# Side-chain changes in a minibinder for a jacalin-type lectin domain

The target is a jacalin-type lectin domain-containing protein from Chytriomycetaceae.

Target sequence: MQGLHEAQVLSIVHGPTGSGGSPFDDLSAVPGGRTIEYIHRITGSSGLFWNTHALSLQFFYILDNGSEWTPGPRGDPANLQHAQLFDLTFHPTDDIASATVWNAYSHEIGRIVSGIEFHYTNKTRPGFKGKTVVGTVSPEFAANIVLPGRVVCSKGRAGMVLDGLQFYHLAGNCV

Starting minibinder: MSESERELLKLLKMYIESYTSSLEGQAKMIEFMIEHDPENIERIREAIEDFIESVEEFIEILEEFKERL

Backbone model:
Amino acid sequence: MQGLHEAQVLSIVHGPTGSGGSPFDDLSAVPGGRTIEYIHRITGSSGLFWNTHALSLQFFYILDNGSEWTPGPRGDPANLQHAQLFDLTFHPTDDIASATVWNAYSHEIGRIVSGIEFHYTNKTRPGFKGKTVVGTVSPEFAANIVLPGRVVCSKGRAGMVLDGLQFYHLAGNCV
Amino acid sequence: MSESERELLKLLKMYIESYTSSLEGQAKMIEFMIEHDPENIERIREAIEDFIESVEEFIEILEEFKERL
Repeated sequence: MQGLHEAQVLSIVHGPTGSGGSPFDDLSAVPGGRTIEYIHRITGSSGLFWNTHALSLQFFYILDNGSEWTPGPRGDPANLQHAQLFDLTFHPTDDIASATVWNAYSHEIGRIVSGIEFHYTNKTRPGFKGKTVVGTVSPEFAANIVLPGRVVCSKGRAGMVLDGLQFYHLAGNCV
Repeated sequence: MSESERELLKLLKMYIESYTSSLEGQAKMIEFMIEHDPENIERIREAIEDFIESVEEFIEILEEFKERL
């Protein structure tokens, strides 16, 4: 619960975690005494690893004191063939309303993350609905994470590439 | 119905949609692994364990809603 509103958060972490790579948990890694306000920026690369669509990426968060913080990269872009860089920035008034994590399979490394689809709204533009995708999306391998409230930060597993990805969500008081 | 009951049912619908979609995706991945890489038993077993864990989480959430309704 550290890093989120203490009394009002229902954190829901769904989807496959896999066994590849090493675990990470951005909520647990937040600098002492600070909380994450929102995901500000996501940078990374999508490409092929053992002929399988894969990602490397890095989340940048805005903390409660206004500073930008990153727990560092997950995966290494040097491992990706035909890498395409991405640099996704959310406006401070954006709200990530849901995220979908897409997976791929490689014989050599098993199940890995191939793409992420974000759906977002904007507080200053009523009715606006945005969608953005990094990596490769396939309906056959969807790990859908449909969340009430704002997506706040991530956890998962990573090594040479991003192996698994989940999100913490701000669910409000209805539960 | 009350406003709190309406919100609880809306949340339940969201959880059901999320978990059924996730379980469907995991099942398709396991099927794919069996069809195209049956020799990789260790990876198939890992995927089954993940699937079981997700089912157990879904059951726990449904039980909680059942008690609250």

Every structure and every effect on binding described here is a computational prediction, not a measurement.

## Round 1

The binder receives glutamate in place of Leu11 and histidine in place of Arg43. Leu11 rests on the target's Pro148 and Cys174, while Arg43 lies against its Ile109 and Gly110 and hydrogen-bonds to its Glu108 backbone.

With the parent sequence (the best design so far) as the baseline, the pair raises predicted affinity and is carried forward. Glu11 hydrogen-bonds to the target's Gly172 backbone, and His43 to its Tyr105 and Gly110 backbone. Either change may be responsible.

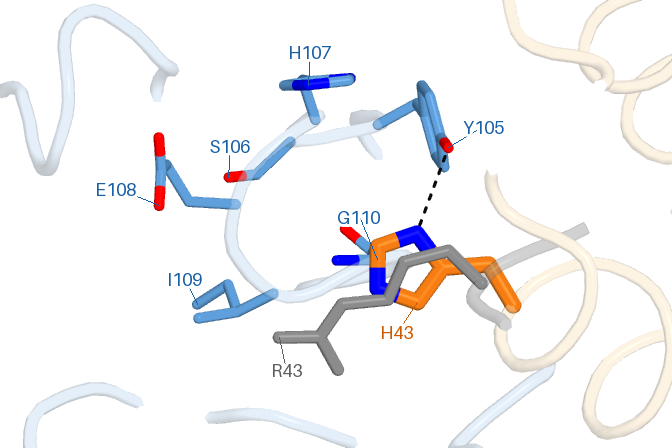
Histidine (orange) in place of Arg43 (gray), with target residues Tyr105 through Gly110 in blue. Each close-up shows one of several predicted models, with close polar atoms joined by dashes; the discussion ignores those that don't recur across predictions.

## Round 2

The binder takes valine in place of Phe32, a first-helix residue lying against the target's Tyr105 and Phe141.

This variant is predicted to bind less tightly than the parent sequence and is dropped. Val32 only grazes the target's Glu140, probably being too short to reach the two aromatic rings.

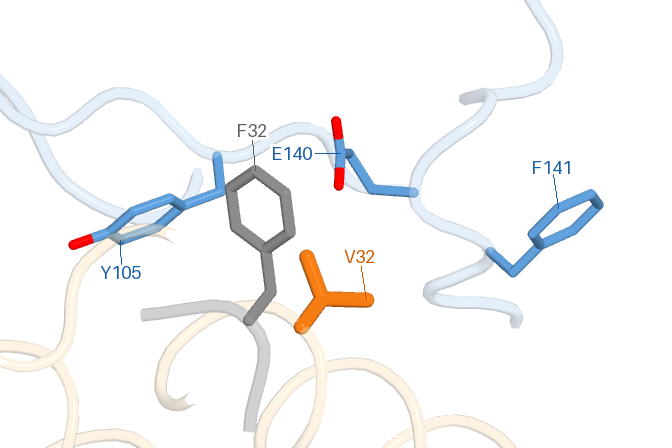
Valine in place of Phe32, with target Tyr105, Glu140 and Phe141.

## Round 3

Next comes leucine in place of the binder's Phe32, again the partner of the target's Tyr105 and Phe141.

The computed outcome is a loss of target engagement, so phenylalanine stays. Although longer than valine, leucine also just brushes the target's Glu140, suggesting that hydrophobicity alone cannot replace a broad, flat ring.

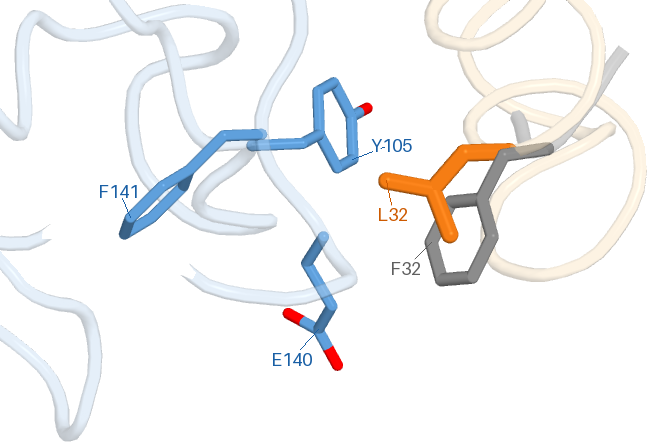
Leucine in place of Phe32, with target Tyr105, Glu140 and Phe141.

## Round 4

The changes are arginine in place of Lys28 and histidine in place of Asp50. Lys28 skims the target's Glu140. Asp50 touches its Pro16, hydrogen-bonds to its Thr17 and Gly18 backbone, and forms a salt bridge with its Arg111.

The mutant is expected to bind less avidly than the parent sequence and is discarded. The binder docks differently, with His50 meeting the target's Glu117 and Val137. Losing the aspartate's polar anchoring is a plausible cause, though Arg28 may contribute.

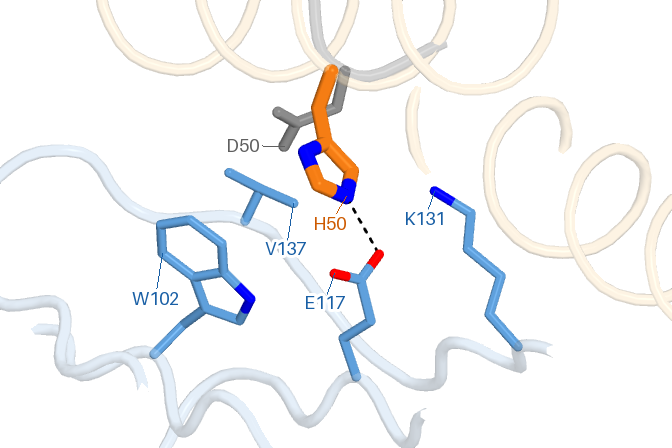
Histidine in place of Asp50, binders superimposed, with target Trp102, Glu117, Lys131 and Val137.

## Round 5

The binder gets alanine in place of Ser18, which hydrogen-bonds to the target's Val146 backbone, and aspartate in place of Glu53, which has no lasting target contact.

Predicted affinity stays near baseline, and the parent sequence is retained. Ala18 gives up the hydrogen bond but touches the target's Pro148, while Asp53 remains unengaged. The serine hydroxyl appears dispensable here.

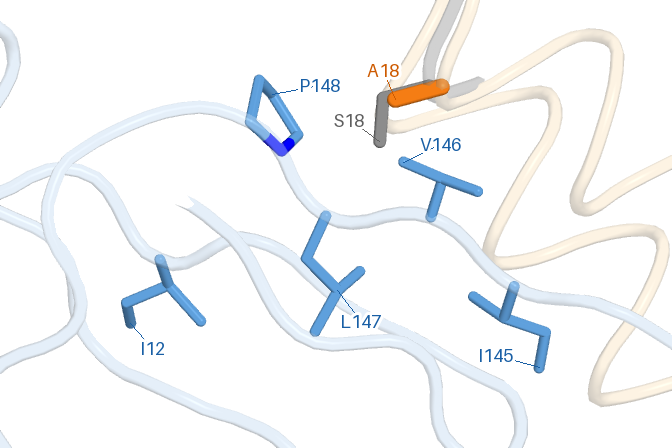
Alanine in place of Ser18, with target Ile145, Val146, Leu147 and Pro148.

## Round 6

This round puts glycine in place of Lys28, which skims the target's Glu140, and alanine in place of Phe32, which meets its Tyr105 and Phe141.

The variant binds less tightly in the prediction and is set aside. Gly28 makes no stable contact, and Ala32 reaches only the target's Phe141. The missing ring is a likely cause, but glycine may also destabilize the helix.

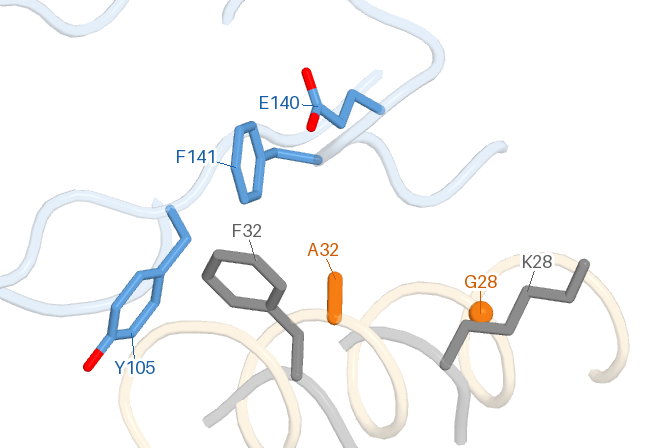
Alanine in place of Phe32 and glycine in place of Lys28, with target Tyr105, Glu140 and Phe141.

## Round 7

The change is isoleucine in place of the binder's Met33, which leans on the target's Tyr105 from the first helix.

The modelled outcome is an improvement in engagement, and Ile33 is kept. It touches the same tyrosine, so the contacts do not explain the gain. A stiffer, branched side chain may simply fit better.

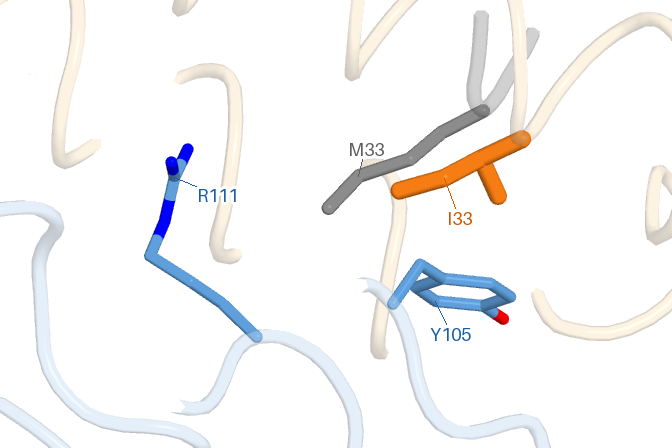
Isoleucine in place of Met33, with target Tyr105 and Arg111.

## Round 8

With Ile33 now next door, the binder again takes valine in place of Phe32, which still contacts the target's Tyr105 and Phe141.

This mutant should, by prediction, bind less avidly than the parent sequence, and is rejected. Val32 reaches the target's Phe141 but misses Tyr105. Every smaller replacement has lost that tyrosine contact, suggesting that spanning both rings matters.

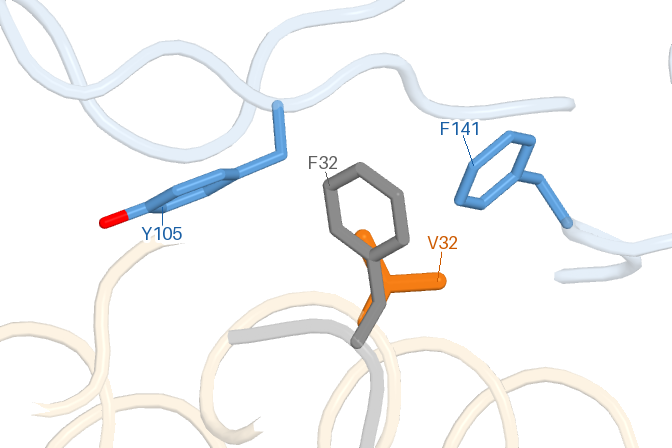
Valine in place of Phe32, with target Tyr105 and Phe141.

## Round 9

The binder receives isoleucine in place of Ser22, aspartate in place of Glu35 and glutamate in place of Ala47. Ser22 brushes the target from Ala142 to Ile145, Glu35 has no stable partner, and Ala47 grazes the target's Arg111.

Together they raise predicted affinity above the parent sequence, and all are carried forward. Ile22 settles against the target's Gly15 and Pro16, while Asp35 stays free. Glu47 forms a salt bridge with the target's Arg111 as the binder's Asp50 loses its own. Both added nonpolar contact and charge pairing could help, but neither is tested alone.

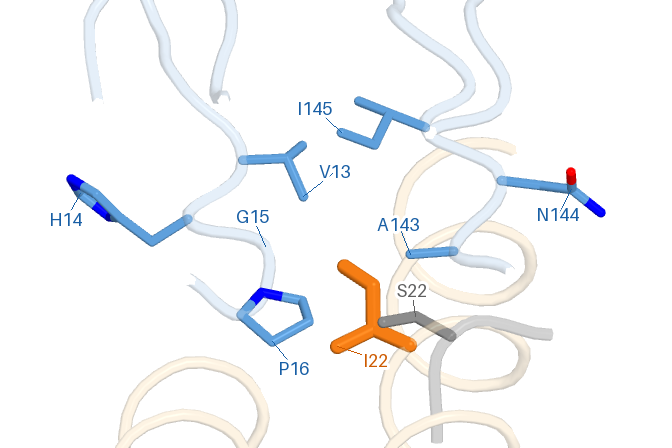
Isoleucine in place of Ser22, with target Gly15, Pro16, Asn144 and Ile145.

## Round 10

The changes are phenylalanine in place of Lys28, tyrosine in place of Glu46 and valine in place of Asp50. The old residues respectively touch the target's Phe141, hydrogen-bond to its Ser19, and hydrogen-bond to its Thr17 and Gly18 backbone.

The variant is predicted to bind far less tightly and is abandoned. The binder shifts: Tyr46 lies along the target's His14 to Pro16, Val50 meets its His14, and Phe28 hardly reaches its Phe141. Removing both carboxylates probably unmoors the second helix from this loop.

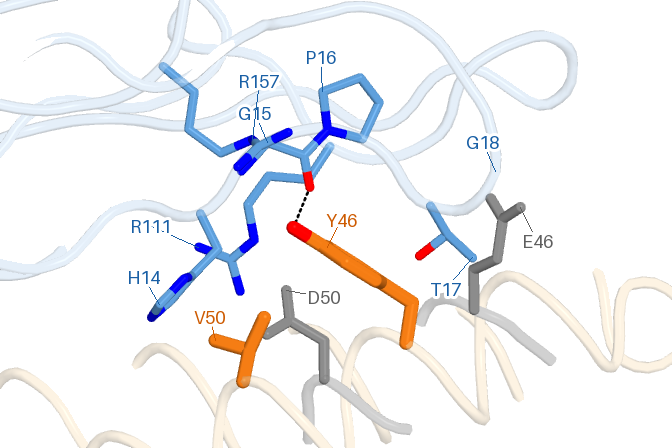
Tyrosine in place of Glu46 and valine in place of Asp50, with target His14 through Gly18 and Arg111.

## Round 11

The binder takes leucine in place of Glu64, which sits late in the second helix without a lasting target contact.

The computed result is better engagement, and Leu64 joins the parent sequence. It rests on the target's terminal Val175, and the binder's Leu8 gains contact with the target's Asn173 and Cys174. A nonpolar partner for the valine seems to extend the interface.

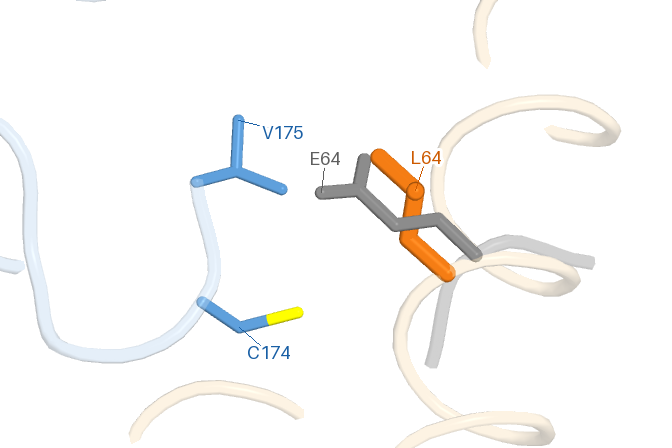
Leucine in place of Glu64, with target Cys174 and Val175.

## Round 12

This round puts isoleucine in place of Gln26, phenylalanine in place of Asp37 and glutamine in place of Asn40. Gln26 touches the target's Pro16. In the binder's loop, Asp37 hydrogen-bonds to the target's Tyr105 and His107, and Asn40 to the His107 backbone.

The mutant is expected to bind far less avidly and is dropped. No reliable bound arrangement emerges, so the cause is uncertain, although phenylalanine cannot reproduce the aspartate's hydrogen bonds.

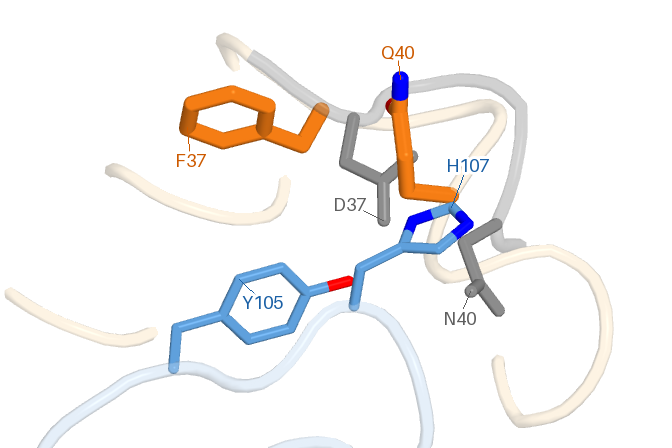
Phenylalanine in place of Asp37 and glutamine in place of Asn40, binders superimposed, with target Tyr105 and His107.

## Round 13

The change is glutamate in place of the binder's Asp50, which touches the target's Pro16 and hydrogen-bonds to its Thr17 and Gly18 backbone.

Against the parent sequence, predicted affinity is about level, so aspartate stays. Glu50 preserves those contacts and adds a salt bridge to the target's Arg111, while the binder's Glu47 no longer lies snugly against that arginine. Either acid seems to serve.

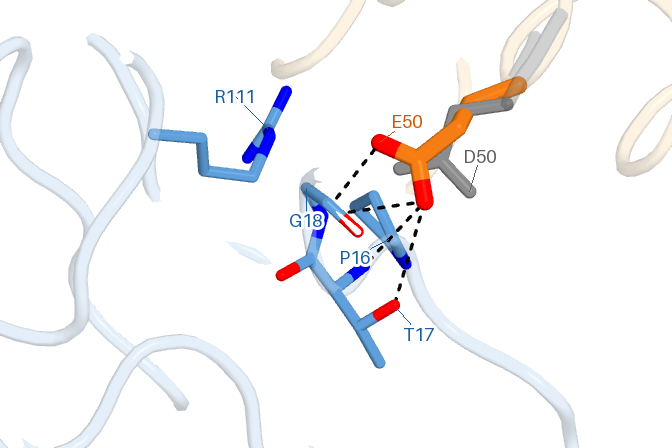
Glutamate in place of Asp50, with target Pro16, Thr17, Gly18 and Arg111.

## Round 14

The binder gets phenylalanine in place of Ser18, which hydrogen-bonds to the target's Val146 backbone, and tryptophan in place of Ile33, which rests on its Tyr105.

This variant is modelled as binding far less tightly and is discarded. It cannot be placed on the target with confidence. Either bulky ring could crowd a site that accommodates smaller side chains.

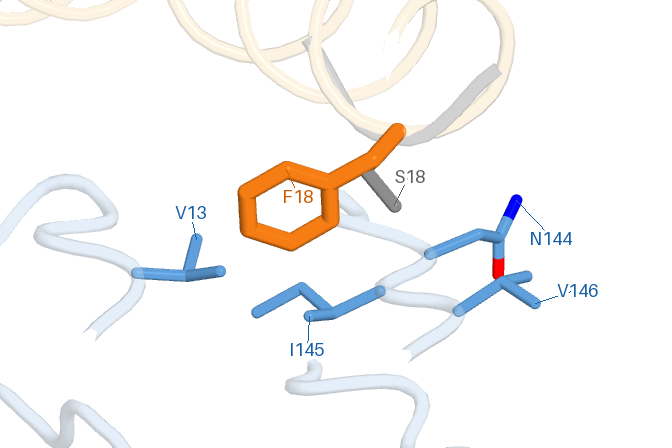
Phenylalanine in place of Ser18, binders superimposed, with target Val13, Asn144, Ile145 and Val146.

## Round 15

The changes are phenylalanine in place of Met29 and lysine in place of Asp50. Met29 nestles among the target's Ala104, Tyr105, Arg111 and Phe141, while Asp50 holds its loop from Pro16 to Gly18.

The predicted outcome is a loss of engagement, and neither is kept. Phe29 retains methionine's partners. Lys50 still hydrogen-bonds to the loop but brings positive charge near the target's Arg111. Repulsion is a reasonable explanation, though the ring's effect is not isolated.

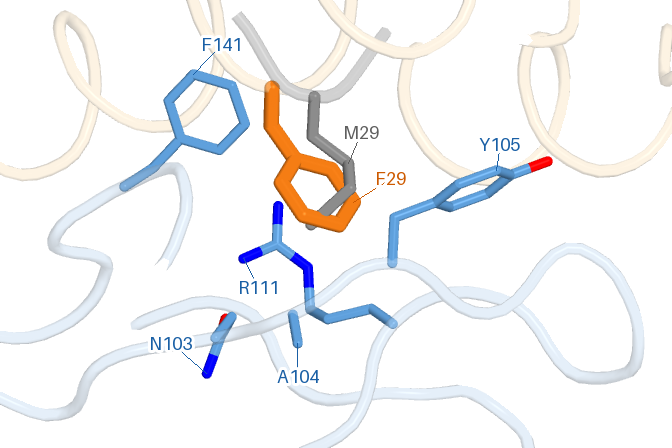
Phenylalanine in place of Met29, with target Ala104, Tyr105, Arg111 and Phe141.

## Round 16

The binder takes glutamine in place of Glu46, which hydrogen-bonds to the target's Ser19.

The mutant is expected to bind much as the parent sequence does, and glutamate stays. Gln46 touches the target's Ser19 without the hydrogen bond, suggesting that neither this bond nor the charge is essential.

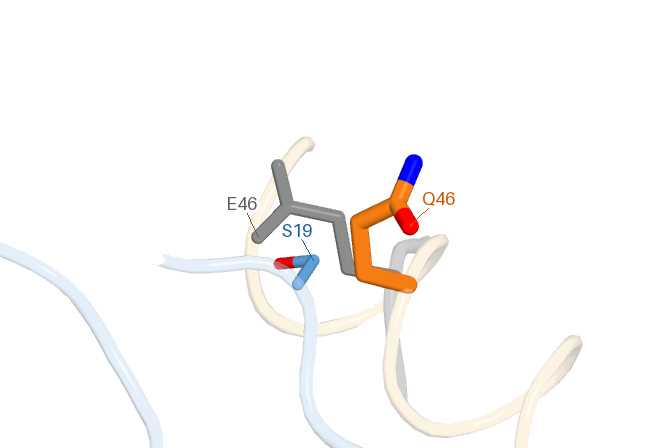
Glutamine in place of Glu46, with target Ser19.

## The resulting design

The best design is that of round 11, combining Glu11, Ile22, Ile33, Asp35, His43, Glu47 and Leu64. Its interface is confidently modelled, and its predicted binding is far better than the starting binder's.

Final sequence: MSESERELLKELKMYIESYTSILEGQAKMIEFIIDHDPENIEHIREEIEDFIESVEEFIEILELFKERL

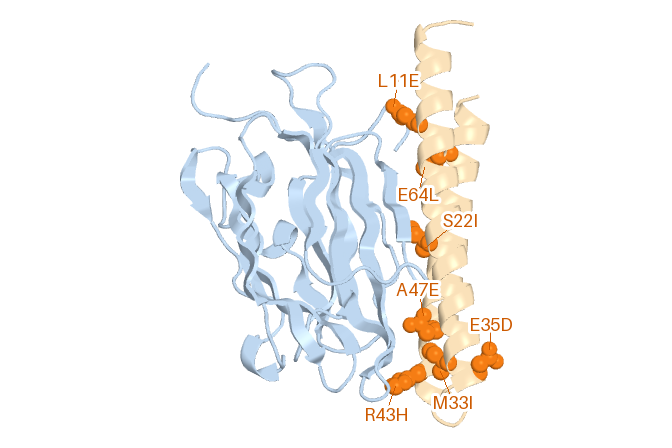
The final complex, with the target pale blue, the binder pale orange and the changed side chains as orange spheres.

## What this target asks of a binder

The predictions favor nonpolar cover for the target's Tyr105 and Phe141, supplied by binder Met29, an aromatic ring at position 32 and isoleucine at 33. They also favor leucine at binder position 64, against the target's Val175. Binder Ile22, on the target's Gly15 and Pro16, belongs to a favorable combination.

Polar contacts surround this core. The favored design has acids at binder positions 47 and 50, facing the target's Arg111 and its Thr17 and Gly18 backbone. Binder Asp37, Asn40 and His43 hydrogen-bond around the target's Tyr105 and His107, while binder Glu11 holds the backbone of the target's tail. Binder position 18 accepts serine or alanine, and 46 glutamate or glutamine.

The clearest change to avoid is shrinking the binder's Phe32. With less certainty, since these changes came in groups, the predictions also disfavor removing the acid at binder position 50 and placing bulky rings at 18, 33 or 37.